# Mutating an antibody Fv against acyl carrier protein

The target is a bacterial acyl carrier protein, from a family of small, acidic proteins that carry growing acyl chains between enzymes. The site spans helices and loops, and is rich in aspartate and glutamate.

Target sequence: MTHDELFSKVKEILVKDFEIDEADVVPEAHLVNDLDLDSIDFIDLVVKTKEFIPGRIDPEIFKSVRTVEDAVTTLLPYTEQ

Starting Fv: VH: QVQLQQSGPELVRPGASVKMSCKASGYTSKSISIHWVKQRPGQALEWIGMIFLKRGTTTLNQKFRGKATLNVDKSSNTAYMQLSSLTSEDSAVYYCARQKYGVLYWGQGTTLTVSS VL: DIQMTQSPASLSASVGETVTITCRASENINSFLTWYQQKQGKSPQLLVYNANKLAEGVPSRFSGSGSGTQFSLKINSLQPEDFGGYFCQHYYDNPYTFGGGTKLEVK

Structure prediction before any mutation:
């Protein structure tokens, strides 16, 4: 899966399942301080990505994630397994 | 273009409390966070915390716990900050700022003077 | 908390000179750093975000650089309107913290 394909899928989840305005979902947006996502929302986001990410994901990989772009780049290697 | 309008200057006695306002207008985003910052001459600016206008989700700098309380009136798109148990150390200019993708856009500031 | 160390605290320069202001973060903040200009008695105004991206309407004589823990703001060919206050701020994590500021004065 390419970066742009994964970004689009993450954006779709954020808009559809978290009711975030589509215009606010840009690579630079901070998940907490721009998009108002808490730790429960973040876990739910990871669960929803499992449709296209095989296996279990260790939550520790998200420790340094701050922006939408960080989330996409962190998840991207896992889409190829 | 989002505009922030802060309440006017305050002159208060030590031990009192004060409540400042920050009204947001002209915004189109549903997810607006309002940040509060303290500025004293000769000192670095200090981040007090932030609040989301829509849901009222609040994050406060631990340094200001017990000093500052953040609230929102969703119907008027107005954020409020209350400072309690005022001392001369609280005399400062207080800014509100809206965040857009990590960047702060600042209101005009509210001057607080705490004087005996 | 991440601490921002800004230098110099004050700087004298003439119109036409090139100056550089630096900020050091106590921890890696990637590129999550902004530079603001603040004239006396005025609100801060955005100059640079994401360490090196120039804000809309800011003259190209301003530039930011750096990543990780070391950051710089450079002003080429100073103009009379460039004298005033400057400070950095990180937005990597809460709480946000600010550099101590630099007062840029005409020589």
């Amino acid at each position: 899966m390419t970066h742009d394909e994964l970004f689009s899928k993450v954006k779709e989840i954020l808009v559809k399942d978290f009711e975030i305005d589509e215009a606010d979902v840009v690579p630079e947006a901070h998940l907490v301080n721009d998009l108002d996502l808490d730790s429960i929302d973040f876990i739910d986001l990871v669960v929803k990505t499992k449709e296209f990410i095989p296996g279990r994901i260790d939550p520790e990989i998200f420790k340094s994630v701050r922006t939408v772009e960080d989330a996409v780049t962190t998840l991207l290697p896992y889409t190829e397994q | 273009q989002v505009q922030l309008q802060q309440s006017g200057p305050e002159l208060v006695r030590p031990g009192a409390s004060v409540k400042m306002s920050c009204k947001a207008s002209g915004y189109t985003s549903k997810s607006i966070s309002i940040h509060w910052v303290k500025q004293r001459p000769g000192q670095a600016l200090e981040w007090i915390g932030m609040i989301f206008l829509k849901r009222g989700t609040t994050t406060l700098n631990q340094k200001f716990r017990g000093k500052a309380t953040l609230n929102v009136d969703k119907s008027s798109n107005t954020a409020y900050m209350q400072l309690s148990s005022l001392t001369s150390e609280d005399s400062a200019v207080y800014y509100c700022a809206r965040q857009k993708y990590g960047v702060l856009y600042w209101g005009q500031g509210t001057t607080l003077t705490v004087s005996s | 908390d991440i601490q921002m160390t800004q230098s110099p605290a004050s700087l004298s320069a003439s119109v036409g000179e090139t100056v550089t202001i630096t900020c050091r973060a106590s921890e890696n903040i990637n590129s999550f750093l902004t530079w603001y200009q603040q004239k006396q008695g005025k609100s801060p105004q955005l100059l640079v975000y994401n360490a090196n991206k120039l804000a809309e309407g800011v003259p190209s004589r301003f530039s930011g650089s750096g990543s990780g823990t070391q950051f710089s703001l450079k002003i080429n060919s100073l103009q009379p309107e460039d004298f005033g206050g400057y400070f950095c701020q990180h937005y990597y994590d809460n709480p946000y913290t600010f550099g101590g500021g630099t007062k840029l004065e005409v020589k």

HC and LC mark the antibody's heavy and light chains, and residues without either label belong to the target. Numbering is sequential along each chain. All structures and binding outcomes here are computed rather than measured.

In the starting model, loops from both chains surround Asn33 and Asp34. CDR-H1 reaches Asp21 and Asp24, CDR-H2 meets Asp36, and the light chain covers Arg66. Each round mutates the parent, the best design so far.

## Round 1: HC S33T/F52I

Predicted binding is far weaker with HC S33T/F52I. In the parent, HC Ser33 in CDR-H1 hydrogen-bonds to the Asn33 backbone, while HC Phe52 in CDR-H2 lies against Asn33, Asp34 and Asp36. The mutant cannot be placed reliably on the target. Its beta-branched side chains may fit poorly where a small hydroxyl and a flat ring sat, but their effects cannot be separated.

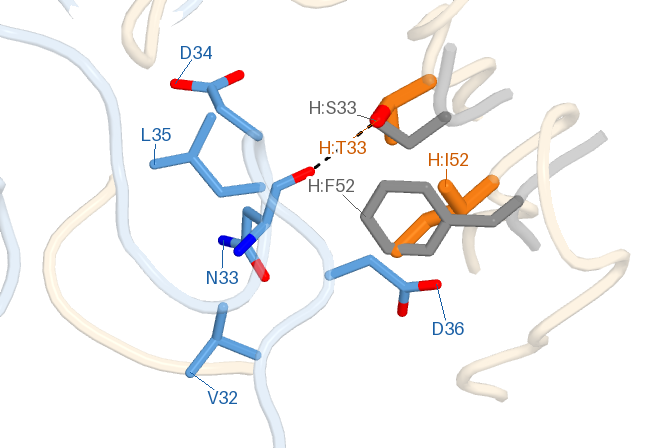
HC S33T/F52I beside target residues Val32 to Asp36, with old side chains gray, new ones orange and the target blue. Each close-up shows one of several predicted models, with close polar atoms joined by dashes; the discussion ignores those that don't recur across predictions.

## Round 2: HC Q99L

HC Q99L, in CDR-H3, lowers predicted affinity. HC Gln99 rests against Asn33 and Asp34 and hydrogen-bonds to the latter. Leucine cannot donate that bond and would put hydrocarbon beside a carboxylate. This is a plausible cause, although the mutant gives no trustworthy structure to check.

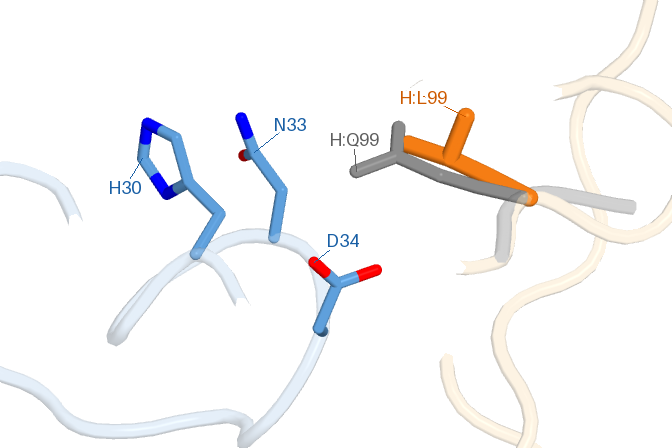
HC Q99L with target His30, Asn33 and Asp34.

## Round 3: HC S31I/Y101M

With HC S31I/Y101M, predicted affinity is much lower. HC Ser31 only grazes the target, but HC Tyr101 spreads across Asp24, Val26, Glu28 and Ala29. It also hydrogen-bonds to the Ala23 backbone and, through its own backbone, to Asp34. The mutant's position is uncertain, so losing the ring, adding a greasy isoleucine near acids, or both could be responsible.

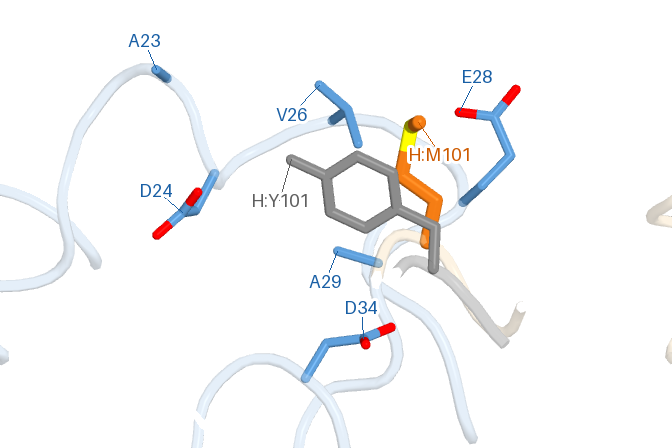
HC Y101M with target Ala23, Asp24, Val26, Glu28, Ala29 and Asp34.

## Round 4: HC I32L / LC Y92D

Combining HC I32L with LC Y92D makes predicted binding far stronger, and this design becomes the parent. In CDR-L3, LC Asp92 keeps the backbone hydrogen bond to Arg66 and trades ring packing for a salt bridge with it. HC Arg55 also gains packing against Asp36.

HC residue 32 makes no lasting target contact as either isoleucine or leucine, though it could influence the shape of CDR-H1. The salt bridge is the more visible change, but neither mutation is tested alone.

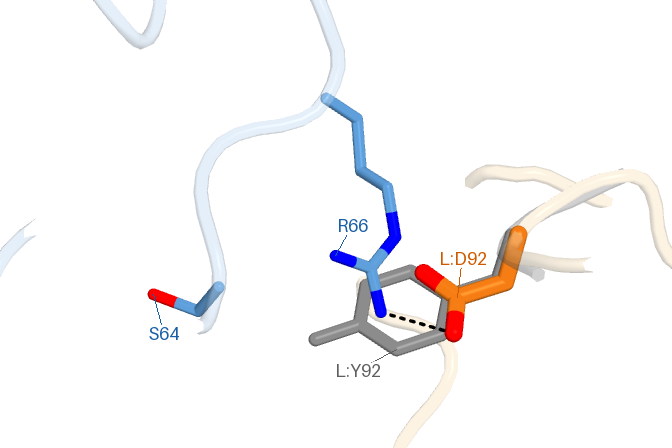
LC Y92D with target Ser64 and Arg66.

## Round 5: LC N30R

LC N30R raises predicted affinity and is carried forward. LC Asn30, in CDR-L1, has no consistent partner on the target. Arginine reaches farther, forming a salt bridge with Asp70 and a hydrogen bond to the Ser64 backbone. Its length and positive charge probably let an idle position engage another of the target's acids.

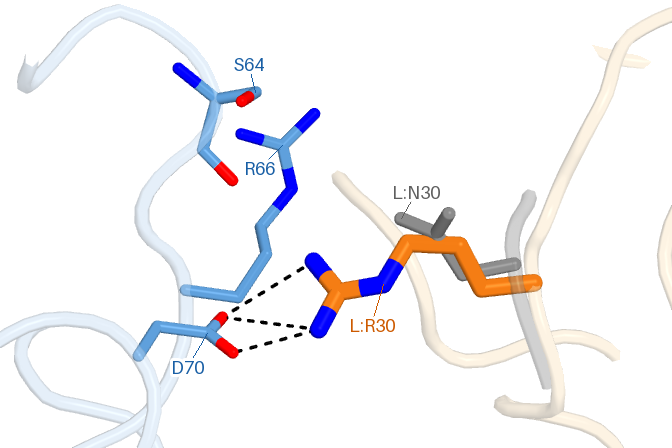
LC N30R with target Ser64, Arg66 and Asp70.

## Round 6: HC S29G/Y101V

Predicted binding is about the same after HC S29G/Y101V, so the parent stays. HC Gly29 gives up serine's hydrogen bond to Asp24. HC Val101 loses the contacts with Ala23, Val26 and Ala29, but still touches Glu28 and keeps its backbone bond to Asp34. The lost contacts cost surprisingly little, which suggests that the tyrosine ring is dispensable in this setting.

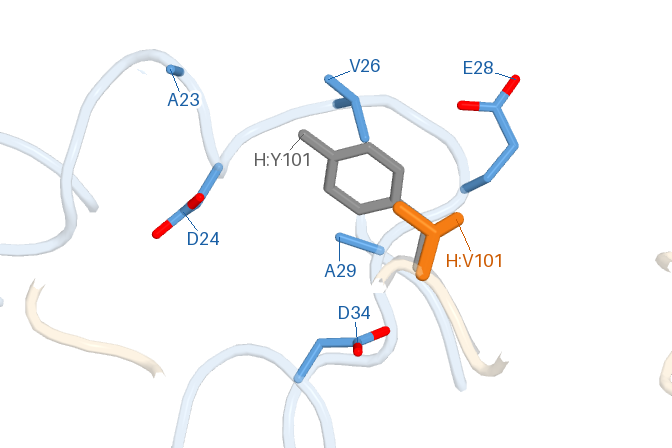
HC Y101V with target Ala23, Val26, Glu28, Ala29 and Asp34.

## Round 7: HC S31T/Q99N

HC S31T/Q99N leaves predicted affinity essentially unchanged and is not kept. Where serine only brushed the surface, HC Thr31 hydrogen-bonds to Asp24 and leans on Leu35. The shorter HC Asn99 loses glutamine's packing, but still bonds to Asp34 and adds a bond to the Asn33 backbone. Meanwhile, the hydrogen bonds from HC Tyr101 to Ala23 and from HC Gly102 to Asp34 disappear. Gains and losses may simply cancel.

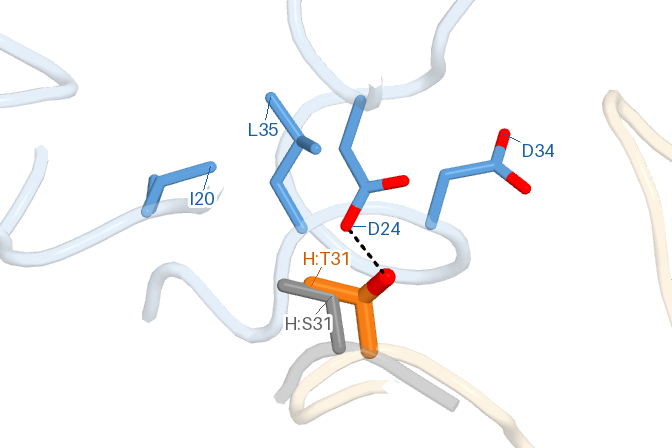
HC S31T with target Ile20, Asp24, Asp34 and Leu35.

## Round 8: HC S29D/Q99Y

The pair HC S29D/Q99Y gives much weaker predicted binding. HC Asp29 replaces a hydrogen bond to Asp24 with a negative charge near both Asp21 and Asp24, where repulsion is likely. HC Tyr99 sits against Asn33 and Asp34 without glutamine's hydrogen bond. HC Tyr101 gains packing on Asp34 but loses its bond to Ala23, and HC Gly102 no longer bonds to Asp34. Either mutation could contribute to the drop.

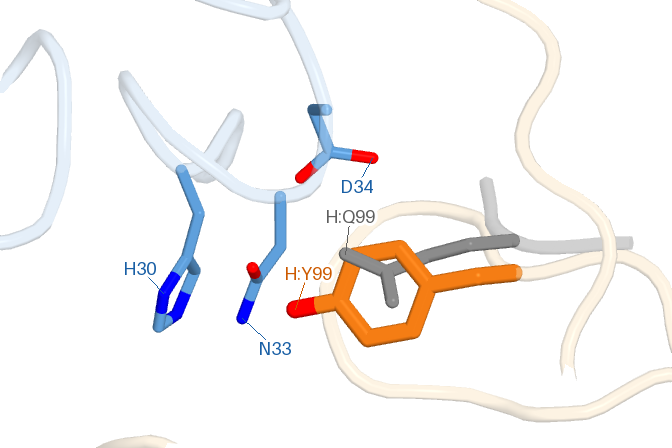
HC Q99Y with target His30, Asn33 and Asp34.

## Round 9: HC Q99N / LC D92Y

Predicted affinity is higher with HC Q99N and LC D92Y, and both pass into the parent. HC Asn99 keeps an amide hydrogen bond to Asp34. The restored LC Tyr92 gives up the salt bridge, but lies along Arg66 and hydrogen-bonds to it through both side chain and backbone. HC Ser31 now presses against Asp24. The CDR-H3 bonds lost in round 7 go again, as does the packing of LC Asp93 on Arg66.

HC Q99N was part of a neutral pair earlier, so it cannot take sole credit. The reversal also shows that the salt bridge from round 4 is not essential, hinting that HC I32L contributed there.

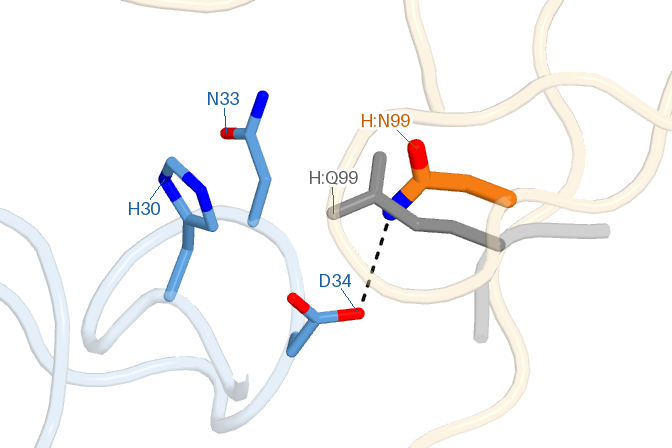
HC Q99N with target His30, Asn33 and Asp34.

## Round 10: HC H35R/K54H

HC H35R/K54H weakens predicted binding. HC His35 hardly reaches Asn33, whereas arginine hydrogen-bonds to its backbone. LC Tyr96 gains packing against Asn33, but LC Asn94 loses its bond there, so the long arginine may disturb an existing polar network. HC residue 54 has no stable target contact in either form, although removing a positive charge near an acidic protein could also matter.

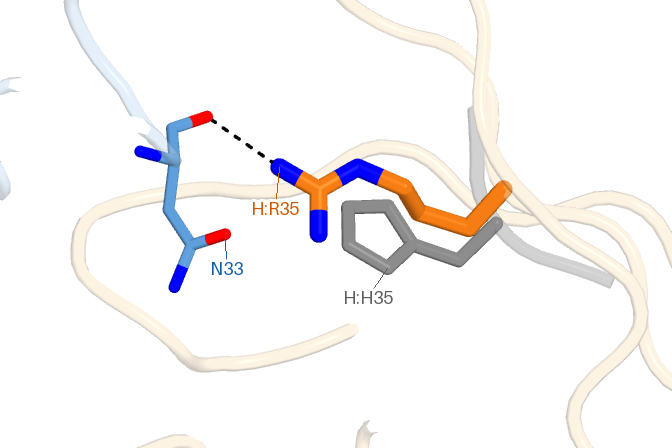
HC H35R with target Asn33.

## Round 11: HC S31I/H35R

Predicted affinity falls sharply with HC S31I/H35R. In this parent, HC Ser31 hydrogen-bonds to Asp24 and the Asp34 backbone, and isoleucine exchanges those bonds for contact with Leu35. HC Arg35 bonds to both the backbone and side chain of Asn33, yet the antibody shifts. HC Met50 and HC Phe52 come away from Asn33, and LC Tyr91 leaves His30. The new bonds apparently fail to repay the wider disruption.

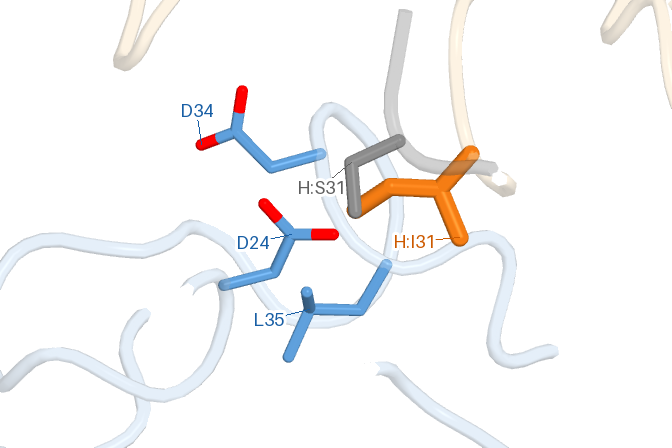
HC S31I with target Asp24, Asp34 and Leu35.

## Round 12: HC Y101F / LC Y91K

Together, HC Y101F and LC Y91K leave predicted binding far weaker. HC Phe101 touches Asp24 and Val26, but loses Glu28, Ala29 and the backbone bond to Asp34. LC Lys91 gives up tyrosine's packing against His30 and forms no salt bridge with nearby Glu28 or Asp34.

CDR-H1 picks up contacts with Phe18 and Asp21, while the links from HC Ser31 to Asp24, LC Phe32 to His30 and LC Tyr92 to Arg66 are reduced or lost. Placing a positive charge near acids does not guarantee a pairing.

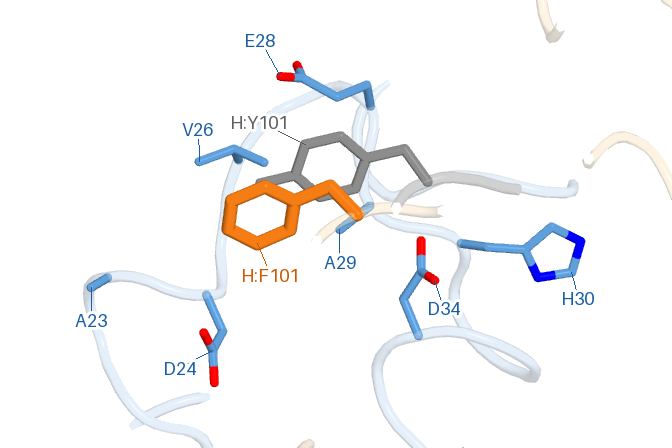
HC Y101F with target Asp24, Val26, Glu28, Ala29, His30 and Asp34.

## Round 13: HC G102M / LC Y96F

Much lower predicted affinity follows from HC G102M with LC Y96F. HC Gly102 scarcely meets Asp34, while methionine contacts His30, Asn33 and Asp34 and makes a backbone bond to Asp34. LC Phe96 touches Asn33 but lacks the hydroxyl that bonded to it, and the bond from LC Asn94 goes too. Extra packing seems a poor substitute for Asn33's polar partners, though crowding by methionine is also possible.

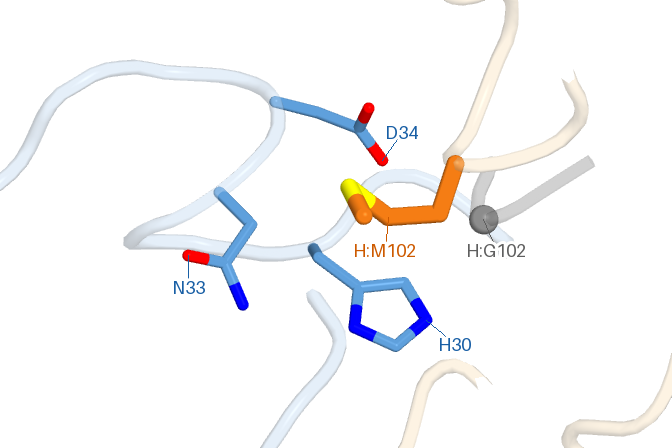
HC G102M with target His30, Asn33 and Asp34.

## Round 14: LC N94G

On its own, LC N94G makes predicted binding much weaker. Glycine removes the CDR-L3 amide that hydrogen-bonds to Asn33. LC Tyr96 gains packing there, but LC Phe32 and LC Tyr91 both lose His30. The asparagine probably helps seat the light chain as well as supplying a bond, and glycine's flexibility may add to the loss.

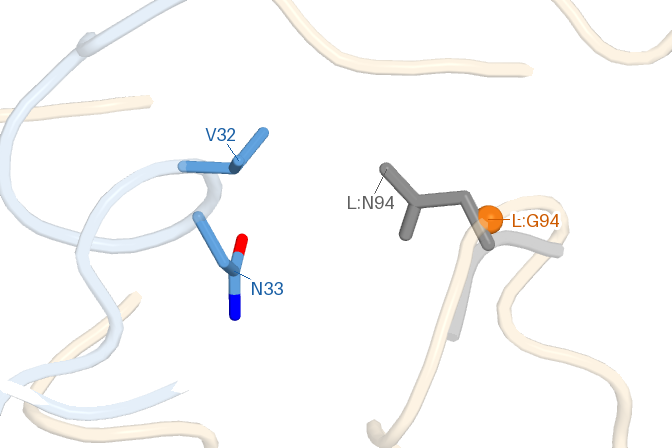
LC N94G with target Val32 and Asn33.

## Round 15: HC K30T

Predicted affinity holds about level with HC K30T, and the parent is retained. HC Lys30 hydrogen-bonds to the Glu19 backbone and rests on Asp21, while the shorter threonine only skims Asp21 and Asp24. These lysine contacts appear to contribute little.

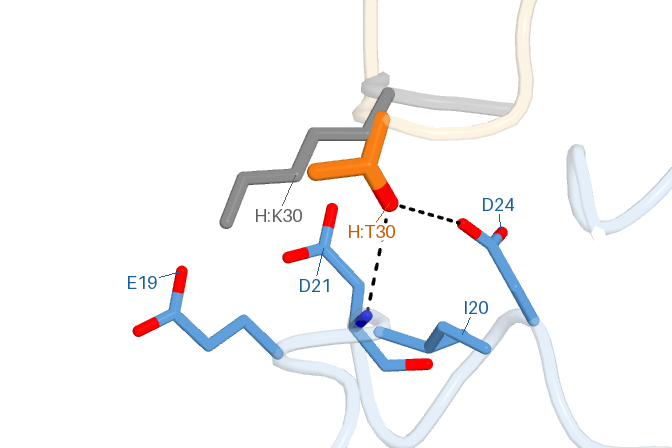
HC K30T with target Glu19, Ile20, Asp21 and Asp24.

## The final design: HC I32L/Q99N / LC N30R

The best design is the one from round 9. It carries HC I32L/Q99N and LC N30R, with LC residue 92 back to its original tyrosine. Its interface is modelled with confidence, and its predicted binding is far stronger than that of the starting Fv.

Final Fv: VH: QVQLQQSGPELVRPGASVKMSCKASGYTSKSLSIHWVKQRPGQALEWIGMIFLKRGTTTLNQKFRGKATLNVDKSSNTAYMQLSSLTSEDSAVYYCARNKYGVLYWGQGTTLTVSS VL: DIQMTQSPASLSASVGETVTITCRASENIRSFLTWYQQKQGKSPQLLVYNANKLAEGVPSRFSGSGSGTQFSLKINSLQPEDFGGYFCQHYYDNPYTFGGGTKLEVK

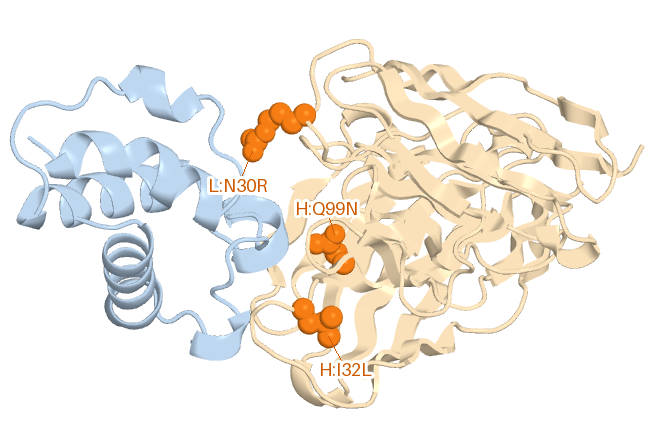
The final complex, with the target pale blue, the antibody pale orange and the side chains that differ from the start as orange spheres.

## What this target wants from a binder

The predictions favor polar partners for Asn33 and Asp34. For Asn33, that means the amide of LC Asn94 and probably the hydroxyl of LC Tyr96. For Asp34, it means an amide at HC position 99 and a backbone bond from HC position 101, which either tyrosine or valine can supply. A small hydroxyl side chain at HC position 31 suits nearby Asp24.

Around this core, the favored models place aromatic rings against the target: HC Phe52 over Asn33, Asp34 and Asp36, LC Phe32 and LC Tyr91 on His30, and LC Tyr92 along Arg66. Complementary charges complete the site, with LC Arg30 at Asp70, HC Arg55 at Asp36 and LC Asp93 at Arg66. Of these, LC Arg30 has the clearest support, because it was introduced alone.

The predictions argue against removing the amides at LC position 94 and HC position 99. Paired mutations also suggest avoiding an acid at HC position 29, isoleucine at HC position 31, arginine at HC position 35, and loss of the rings at HC position 52 or LC position 91. Overall, they favor added contacts that leave the hydrogen bonds to Asn33 intact.